The target was a DinB-like domain-containing protein from Paenibacillus: MYTKQEKLEAYAEWITFAQSLMDLPEEKWTGPIAEGKWSPRDIVSHIMLWDKYFLENAVCPMAEHRPMTLKNQDFNEFNRDAAAYGLTQSKEALISQTVDARQQLLEVLQNIPEAEYAYKYEDTLSVDEYLLDFYEHDRHHMAQIKGYITATA

The starting design was an 86-residue minibinder: MELTPEEREEAKQLRMKRLAIRFGMLVNLYLSGDNGVTMEDAKELREKFMKIADEVLKEDPSEEAELFLYKKAKKMIKDLVEEKGQ

This is the structural model for those sequences.
């Protein structure tokens, strides 16, 4: 099927996409993608903070063979806090932060042997399942932003 | 060999637990506040999904059934986002 390297290259595509948003005019960066919806700034902050959460509570534990610390989050509160955080940051700073967070994830994942990618930690979650879920999540939000950019060009 | 009734129940409960955790992850990733989905919507969707999972795994507590249910969970969540979030 897909190799470890191919999976990590796909996961890294968020980095290239986030960096491409540096060229987005500030009005589009901060503008909601549709009435009452998130802006690209909100979405980047959302992905960045969830990346940091999963790095600490899932991916590092997997790599270290220790228990994951995932909890039921109040997703509305977490996402509200992510949007509020993004408001405090320049576009440049926020893009740098999401790039850094994803690079840290890639570094940890690179150190997990390919043979272990199918292993289900705590009989619950494998690296393969994590990568598939987050690849699909990235694509969901990338499509939202791409559609918005196209519609308002 | 064939599973005893107790072993079948144990397998079912393990898979239900995994699916609940995986469902919670998907909710956190996809059902954010600006898409028109409320906490009550997410709770209703979870309850509906877990009921379906219970019924399926009662009949077939296999890894294949768990994968089917995981794909169904993803579809249910994405459909809700598309209906409300556009």
């Amino acid at each position: 099927m897909y190799t470890k390297q191919e999976k990590l290259e796909a996961y890294a595509e968020w980095i290239t996409f986030a960096q491409s948003l540096m060229d987005l005019p500030e009005e589009k960066w901060t503008g909601p993608i549709a009435e009452g919806k998130w802006s690209p700034r909100d979405i980047v902050s959302h992905i960045m903070l969830w990346d940091k959460y999963f790095l600490e509570n899932a991916v590092c534990p997997m790599a270290e063979h220790r228990p994951m610390t995932l909890k039921n989050q109040d997703f509305n509160e977490f996402n509200r806090d992510a949007a509020a955080y993004g408001l405090t940051q320049s576009k440049e700073a926020l893009i740098s932060q999401t790039v850094d967070a994803r690079q840290q994830l890639l570094e940890v994942l690179q150190n997990i042997p390919e043979a272990e990618y199918a292993y289900k930690y705590e009989d619950t979650l494998s690296v393969d399942e994590y990568l598939l879920d987050f690849y699909e999540h990235d694509r969901h939000h990338m499509a939202q932003i791409k559609g918005y950019i196209t519609a308002t060009a | 060999m064939e599973l005893t009734p107790e072993e079948r129940e144990e397998a079912k409960q393990l898979r239900m637990k995994r699916l609940a955790i995986r469902f919670g992850m998907l909710v956190n990733l996809y059902l954010s506040g600006d898409n028109g989905v409320t906490m009550e919507d997410a709770k209703e969707l979870r309850e509906k999904f877990m009921k379906i999972a219970d019924e399926v795994l009662k009949e077939d507590p296999s890894e294949e059934a768990e994968l089917f249910l995981y794909k169904k969970a993803k579809k249910m969540i994405k459909d809700l986002v598309e209906e409300k979030g556009q």

The site on the target had an aromatic and aliphatic middle, made up of Trp50, Phe54, Leu125 and Phe134. An acidic stretch ran through Asp123, Glu129, Asp133 and Glu136, followed by His137 and His140. One target loop presented Asp74, Phe75 and Asn76, and another Lys37 and Trp38. The binder met this surface mainly with helix 1, helped by the following loop and parts of helices 2 and 3. All structures and binding effects here were computed by a model, not measured.

The first variant combined L14I and L31K, which per the model probably left recognition of the target intact. Both positions lay in binder helix 1. Leu14 had rested against the target's Asp123, which Ile14 only grazed. Lys31 kept the leucine's contact with target Phe75 and added a hydrogen bond to Asn76, while binder Arg18 picked up a salt bridge to target Glu129. Small gains and losses may have cancelled. The starting design remained the running best.

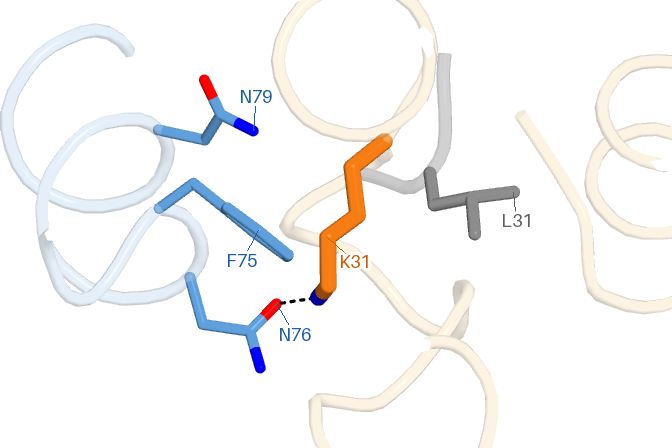
L31K beside target Phe75, Asn76 and Asn79, with the old side chain in gray, the new one in orange and the target's residues in blue. Dashes in these pictures mark polar contacts in a single prediction; the text counts only contacts that most of the models share.

Adding R18L and M39Q to the starting design was expected to make binding weaker. Arg18, in binder helix 1, had formed a salt bridge with target Asp123, hydrogen-bonded to its backbone and leaned on Thr124. Met39, in binder helix 2, had covered target Asp74 and Phe75. The model could not place this variant reliably, so its contacts were unknown. Leucine cannot replace arginine's polar interactions, but either change could have caused the drop, and neither was kept.

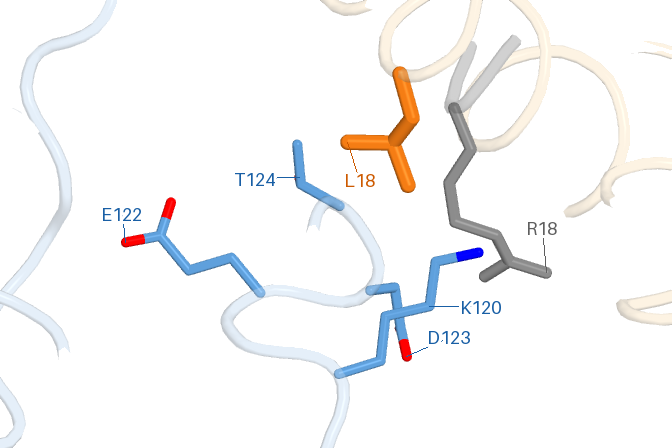
R18L with target Lys120, Glu122, Asp123 and Thr124.

With R22Q alone, the binder was predicted to grip the target worse than the starting design did. From helix 1, binder Arg22 had lain against target Leu125 and formed salt bridges to both Glu129 and Asp133. No dependable pose emerged with glutamine. That side chain is shorter and neutral, so the likely cost was the positive charge between two carboxylates. Arg22 stayed.

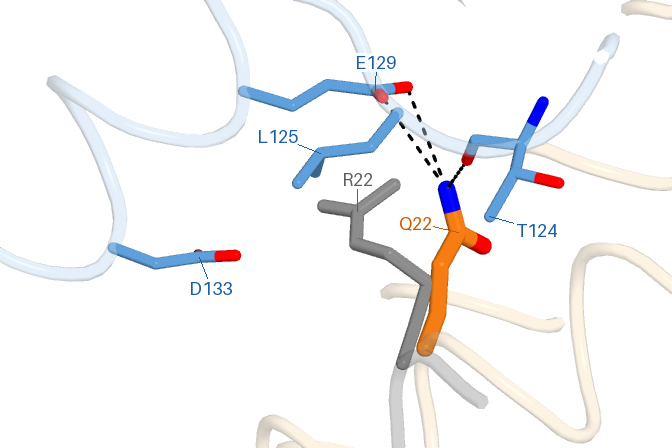
R22Q near target Thr124, Leu125, Glu129 and Asp133.

Following M25I, modelled binding to the target was enhanced. Met25, on binder helix 1, had touched target Phe54 and Leu125, and Ile25 kept both while also reaching Phe134. Isoleucine is branched and less flexible than methionine, and it plausibly fitted this hydrophobic patch more snugly. This variant became the running best.

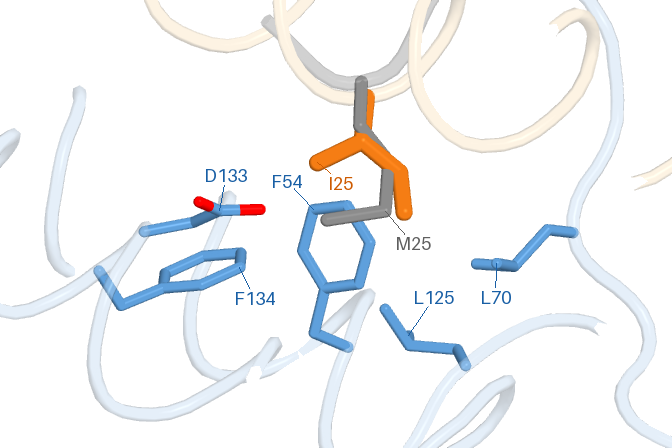
M25I among target Phe54, Leu70, Leu125, Asp133 and Phe134.

Per the model, R22S together with T38M probably impaired recognition relative to the new running best. Binder Arg22 had still been bridging target Glu129 and Asp133, whereas Thr38, in the binder's loop, had only brushed target Phe75. The variant's placement was too uncertain to read. Given the result for R22Q, the missing salt bridges were the likelier cause, though a cost from Met38 could not be excluded. Both changes were dropped.

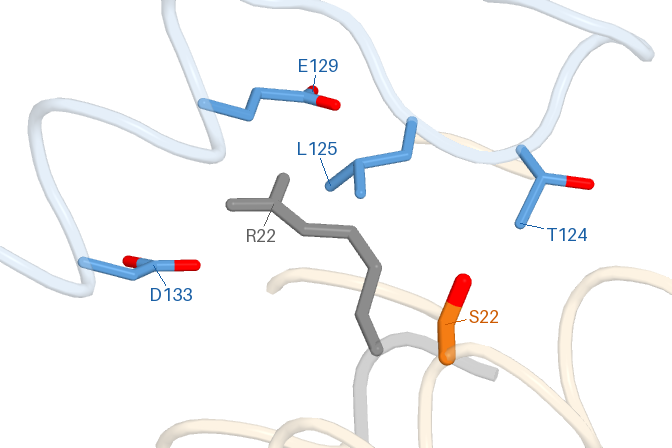
R22S with target Thr124, Leu125, Glu129 and Asp133.

Adding R22Q and D34L to the running best was predicted to make binding far weaker. Besides removing the arginine's charge, this replaced binder Asp34, a loop residue that had made hydrogen bonds involving the backbone at target Lys37 and Trp38. Again there was no trustworthy pose. A leucine side chain cannot hydrogen-bond, so the binder may have lost a second polar anchor, but D34L was never tested alone. The running best was unchanged.

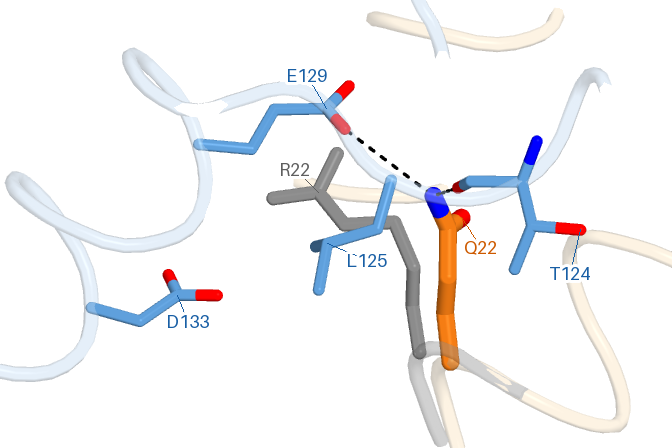
R22Q shown against target Thr124, Leu125, Glu129 and Asp133.

With L14E and A42T, the binder's computed grip on the target was worse. Binder Leu14 had been at the edge of contact with target Asp123, and Ala42, in binder helix 2, had sat against target Phe75. The model did not settle on a bound arrangement. Glutamate might have been repelled by the aspartate, and the larger, more polar threonine might have crowded the ring, but the two effects could not be separated. Neither change went forward.

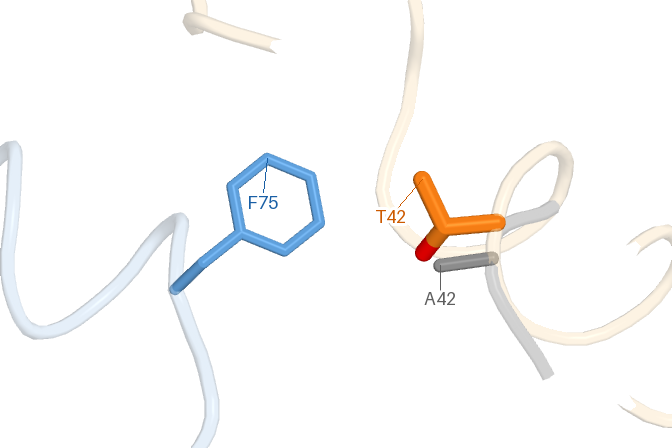
A42T next to target Phe75.

Following S32G, predicted binding was greatly enhanced. Ser32, in the loop just after binder helix 1, had rested on target Trp38. Gly32 gave that up and made only glancing contact with target Phe75, Asn76 and Asn79, so the contacts did not explain the gain. Glycine can adopt backbone angles that are costly for other residues, and it may have eased the turn out of the helix or allowed a closer approach. The running best now carried M25I and S32G.

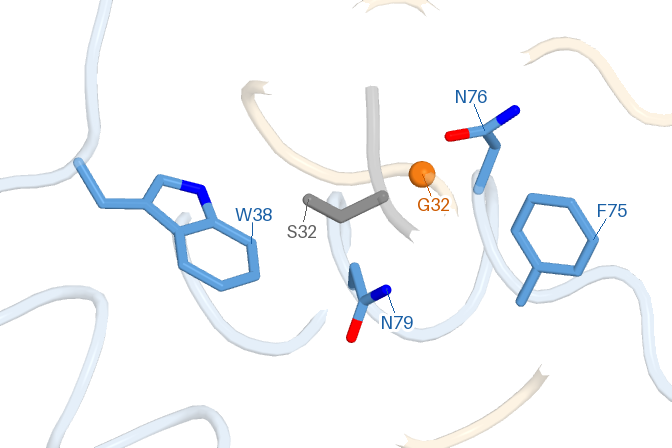
S32G with target Trp38, Phe75, Asn76 and Asn79.

According to the model, L31W probably impaired recognition severely. At the end of binder helix 1, Trp31 contacted target Phe75 just as Leu31 had, but the neighbouring loop suffered. Binder Gly33 lost its backbone hydrogen bond to target Asn76, and binder Asp34 lost both its packing against target Lys37 and its hydrogen bond to the Trp38 backbone. The bulky indole seemed to have displaced the loop, and the change was discarded.

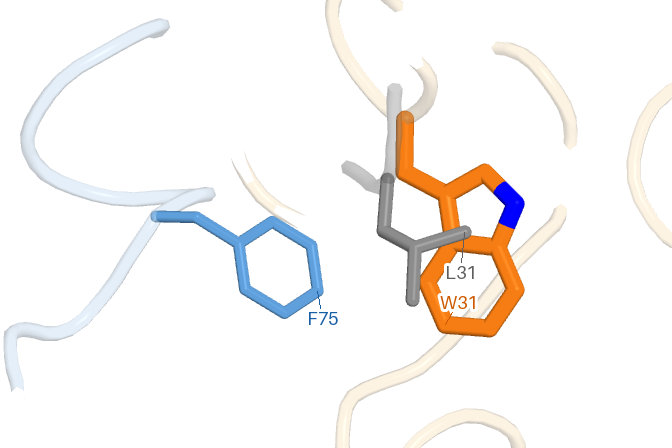
L31W beside target Phe75.

Adding M39N to the binder was expected to make binding tighter. Met39 had simply lain across target Asp74 and Phe75. Asn39 still touched Phe75, and it also hydrogen-bonded to Asp74 and Asn76 on either side. A short amide that can both donate and accept hydrogen bonds appeared to suit this partly polar target loop better than a long nonpolar chain. M39N joined the running best.

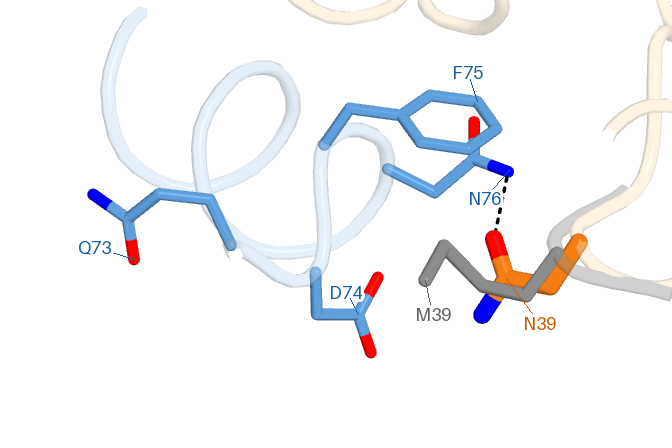
M39N alongside target Gln73, Asp74, Phe75 and Asn76.

With N39E at that same position, the binder was predicted to grip the target far worse. Glu39 lost the hydrogen bonds to target Asp74 and Asn76 and only skimmed Phe75 and Asn76. Glutamate is longer than asparagine and has no side-chain donor, and its negative charge was probably unwelcome near Asp74. The binder kept Asn39.

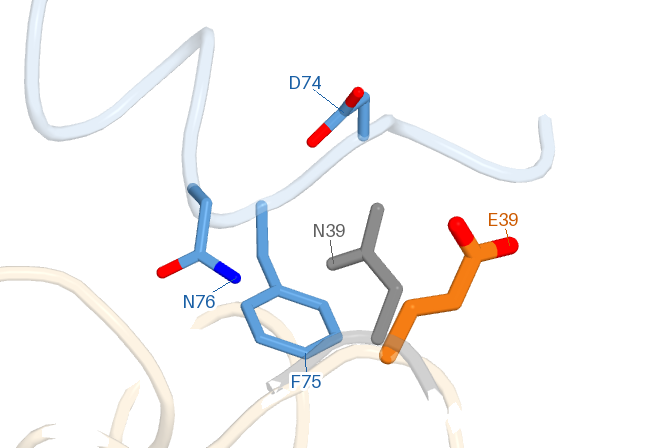
N39E with target Asp74, Phe75 and Asn76.

Following G32V and G33W in the binder's loop, computed binding was sharply reduced. Val32 pressed on target Phe75, which glycine had hardly reached. Trp33 spread over target Trp38, His140, His141 and Gln144, but the backbone hydrogen bond from Gly33 to target Asn76 was gone. Binder Lys17, Ile25 and Tyr30 also lost interactions with target Thr124, Phe134 and His137, respectively, although binder Lys74 gained a salt bridge to Asp133. Bulk in the turn may have shifted the seating of helix 1, at a cost the added contacts could not repay. Both glycines were retained.

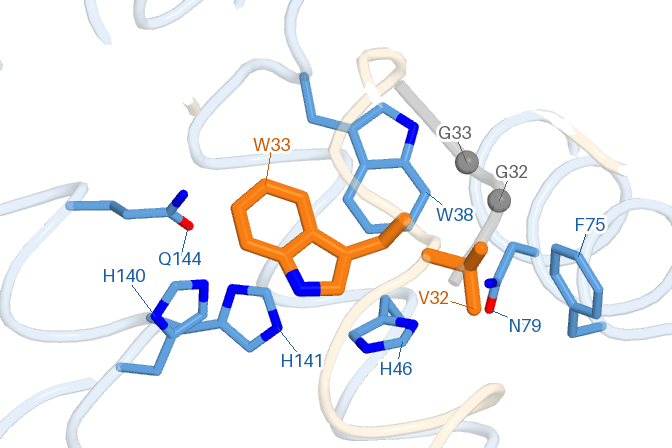
G33W and G32V amid target Trp38, His46, Phe75, Asn79, His140, His141 and Gln144.

Per the model, L14E with R18E probably did great harm to recognition of the target. Binder Leu14 had touched target Asp123, and binder Arg18 had lain along Lys120, Asp123 and Thr124. No reliable complex was obtained for the variant. Reversing the charge at position 18 might have relieved repulsion from target Lys120, but the pair also put two carboxylates near target Asp123, which plausibly mattered more. Neither was kept.

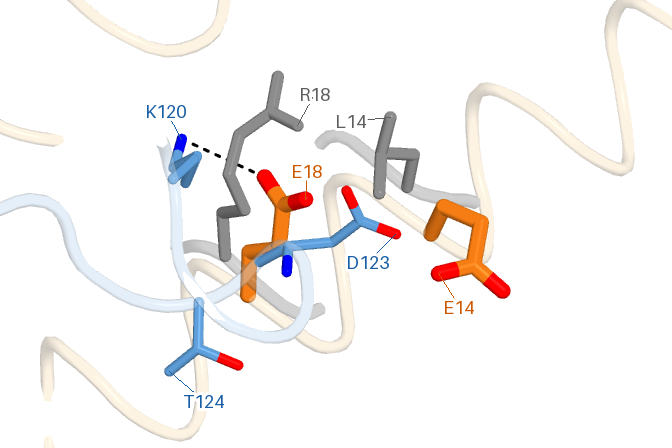
R18E and L14E near target Lys120, Asp123 and Thr124.

Adding I21F and L31A, both in binder helix 1, was predicted to tighten binding. Ile21 had contacted only target Thr124, whereas Phe21 extended to Leu70 and Leu125 as well. Ala31 maintained contact with target Phe75 but lacked the backbone hydrogen bond that Leu31 had made to Asn79. A close approach between two acids, binder Glu66 and target Glu129, also disappeared. Broader hydrophobic coverage by the phenyl ring was a reasonable explanation, though no variant isolated either change. Both entered the running best.

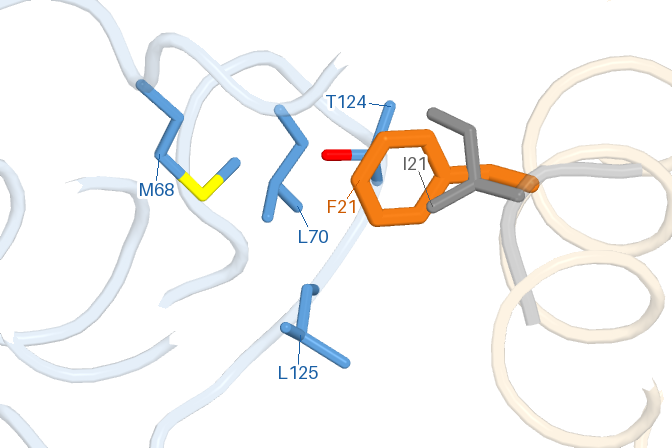
I21F with target Met68, Leu70, Thr124 and Leu125.

With A31S, the modelled grip on the target was far worse. Binder Ser31 touched target Phe75 as Ala31 had, so the contacts offered no explanation. Serine favors a helix less than alanine does, and its hydroxyl may have been costly to bury against a phenyl ring. Leucine, alanine and even lysine, through its aliphatic stem, could all offer that ring a nonpolar surface without tryptophan's bulk. Ala31 stayed.

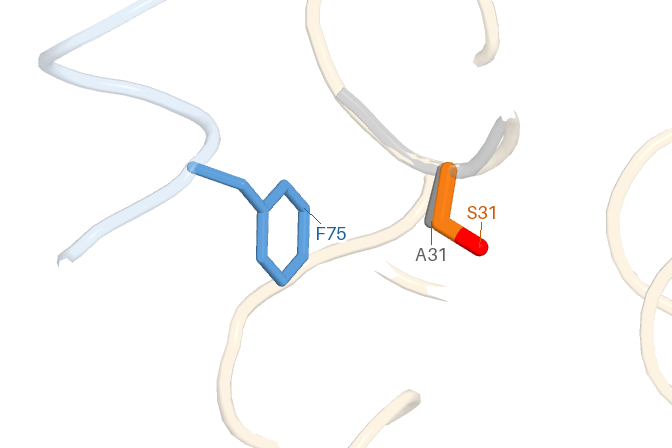
A31S next to target Phe75.

Following I25Q, predicted binding was reduced. In the running best, binder Ile25 contacted target Phe54 and Leu125, and Gln25 held on to Phe54 only. A polar amide was probably a poor match for this hydrophobic patch, where isoleucine had also outranked the similarly long and flexible methionine. The isoleucine was retained.

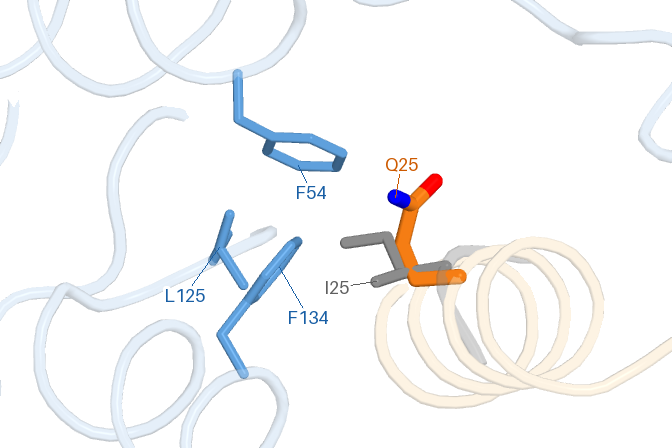
I25Q among target Phe54, Leu125 and Phe134.

By the model's estimate, N35Y probably impaired recognition of the target. Asn35, in the binder's loop, had scarcely reached target Lys37, while Tyr35 lay against both Lys37 and Trp38. That extra packing did not account for a loss. Binder Glu66 did move close to target Glu129 again, and asparagine may have suited the loop's shape better, but both explanations were tentative. The change was not kept.

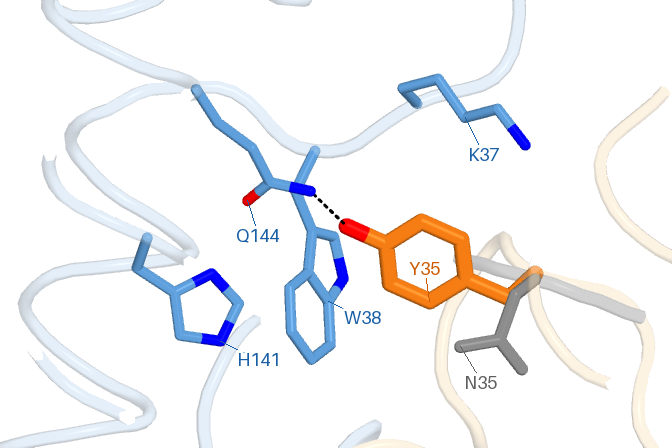
N35Y with target Lys37, Trp38, His141 and Gln144.

The best design overall carried I21F, M25I, L31A, S32G and M39N. It ranked far above the start in predicted binding, and its interface was modelled with confidence.

Its sequence was: MELTPEEREEAKQLRMKRLAFRFGILVNLYAGGDNGVTNEDAKELREKFMKIADEVLKEDPSEEAELFLYKKAKKMIKDLVEEKGQ

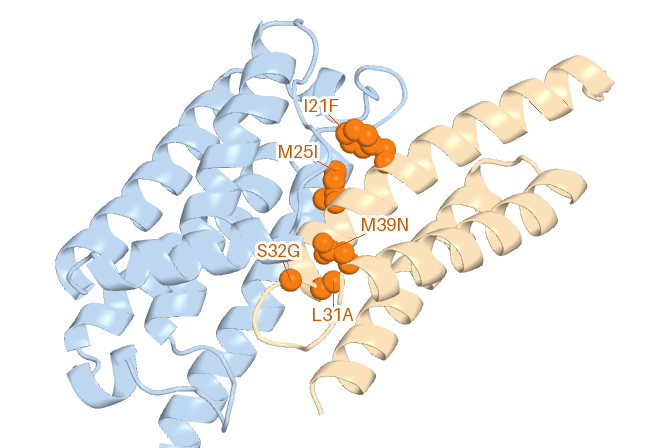
The whole final complex, with the target in pale blue, the binder in pale orange and the side chains that differ from the start as orange spheres.

Taken together, the predictions favored a binder whose helix 1 laid hydrophobic side chains across the middle of the site. Ile25 met target Phe54 and Leu125, Leu29 met Phe134 and His137, and Phe21, tested only alongside L31A, met Leu70, Thr124 and Leu125. Target Phe75 was surrounded by the compact nonpolar side chains of binder Val27, Ala31 and Ala42. Along the acidic stretch, the model favored positive charge, most clearly binder Arg22 between target Glu129 and Asp133. Binder Tyr70 and Lys74 engaged target Asp133 and Glu136, and binder Tyr30 lay on His137 and His140, though these three were never varied. Beyond helix 1, the preferences were glycine at binder position 32 and a short neutral amide at 39 to hydrogen-bond with target Asp74 and Asn76.

On the binder, the predictions argued against removing Arg22 and against glutamine at 25, tryptophan or serine at 31, tyrosine at 35 and glutamate at 39. On the evidence of paired changes, they also disfavored acidic residues at 14 and 18 and bulky replacements for the glycines at 32 and 33, even when those replacements touched more of the target.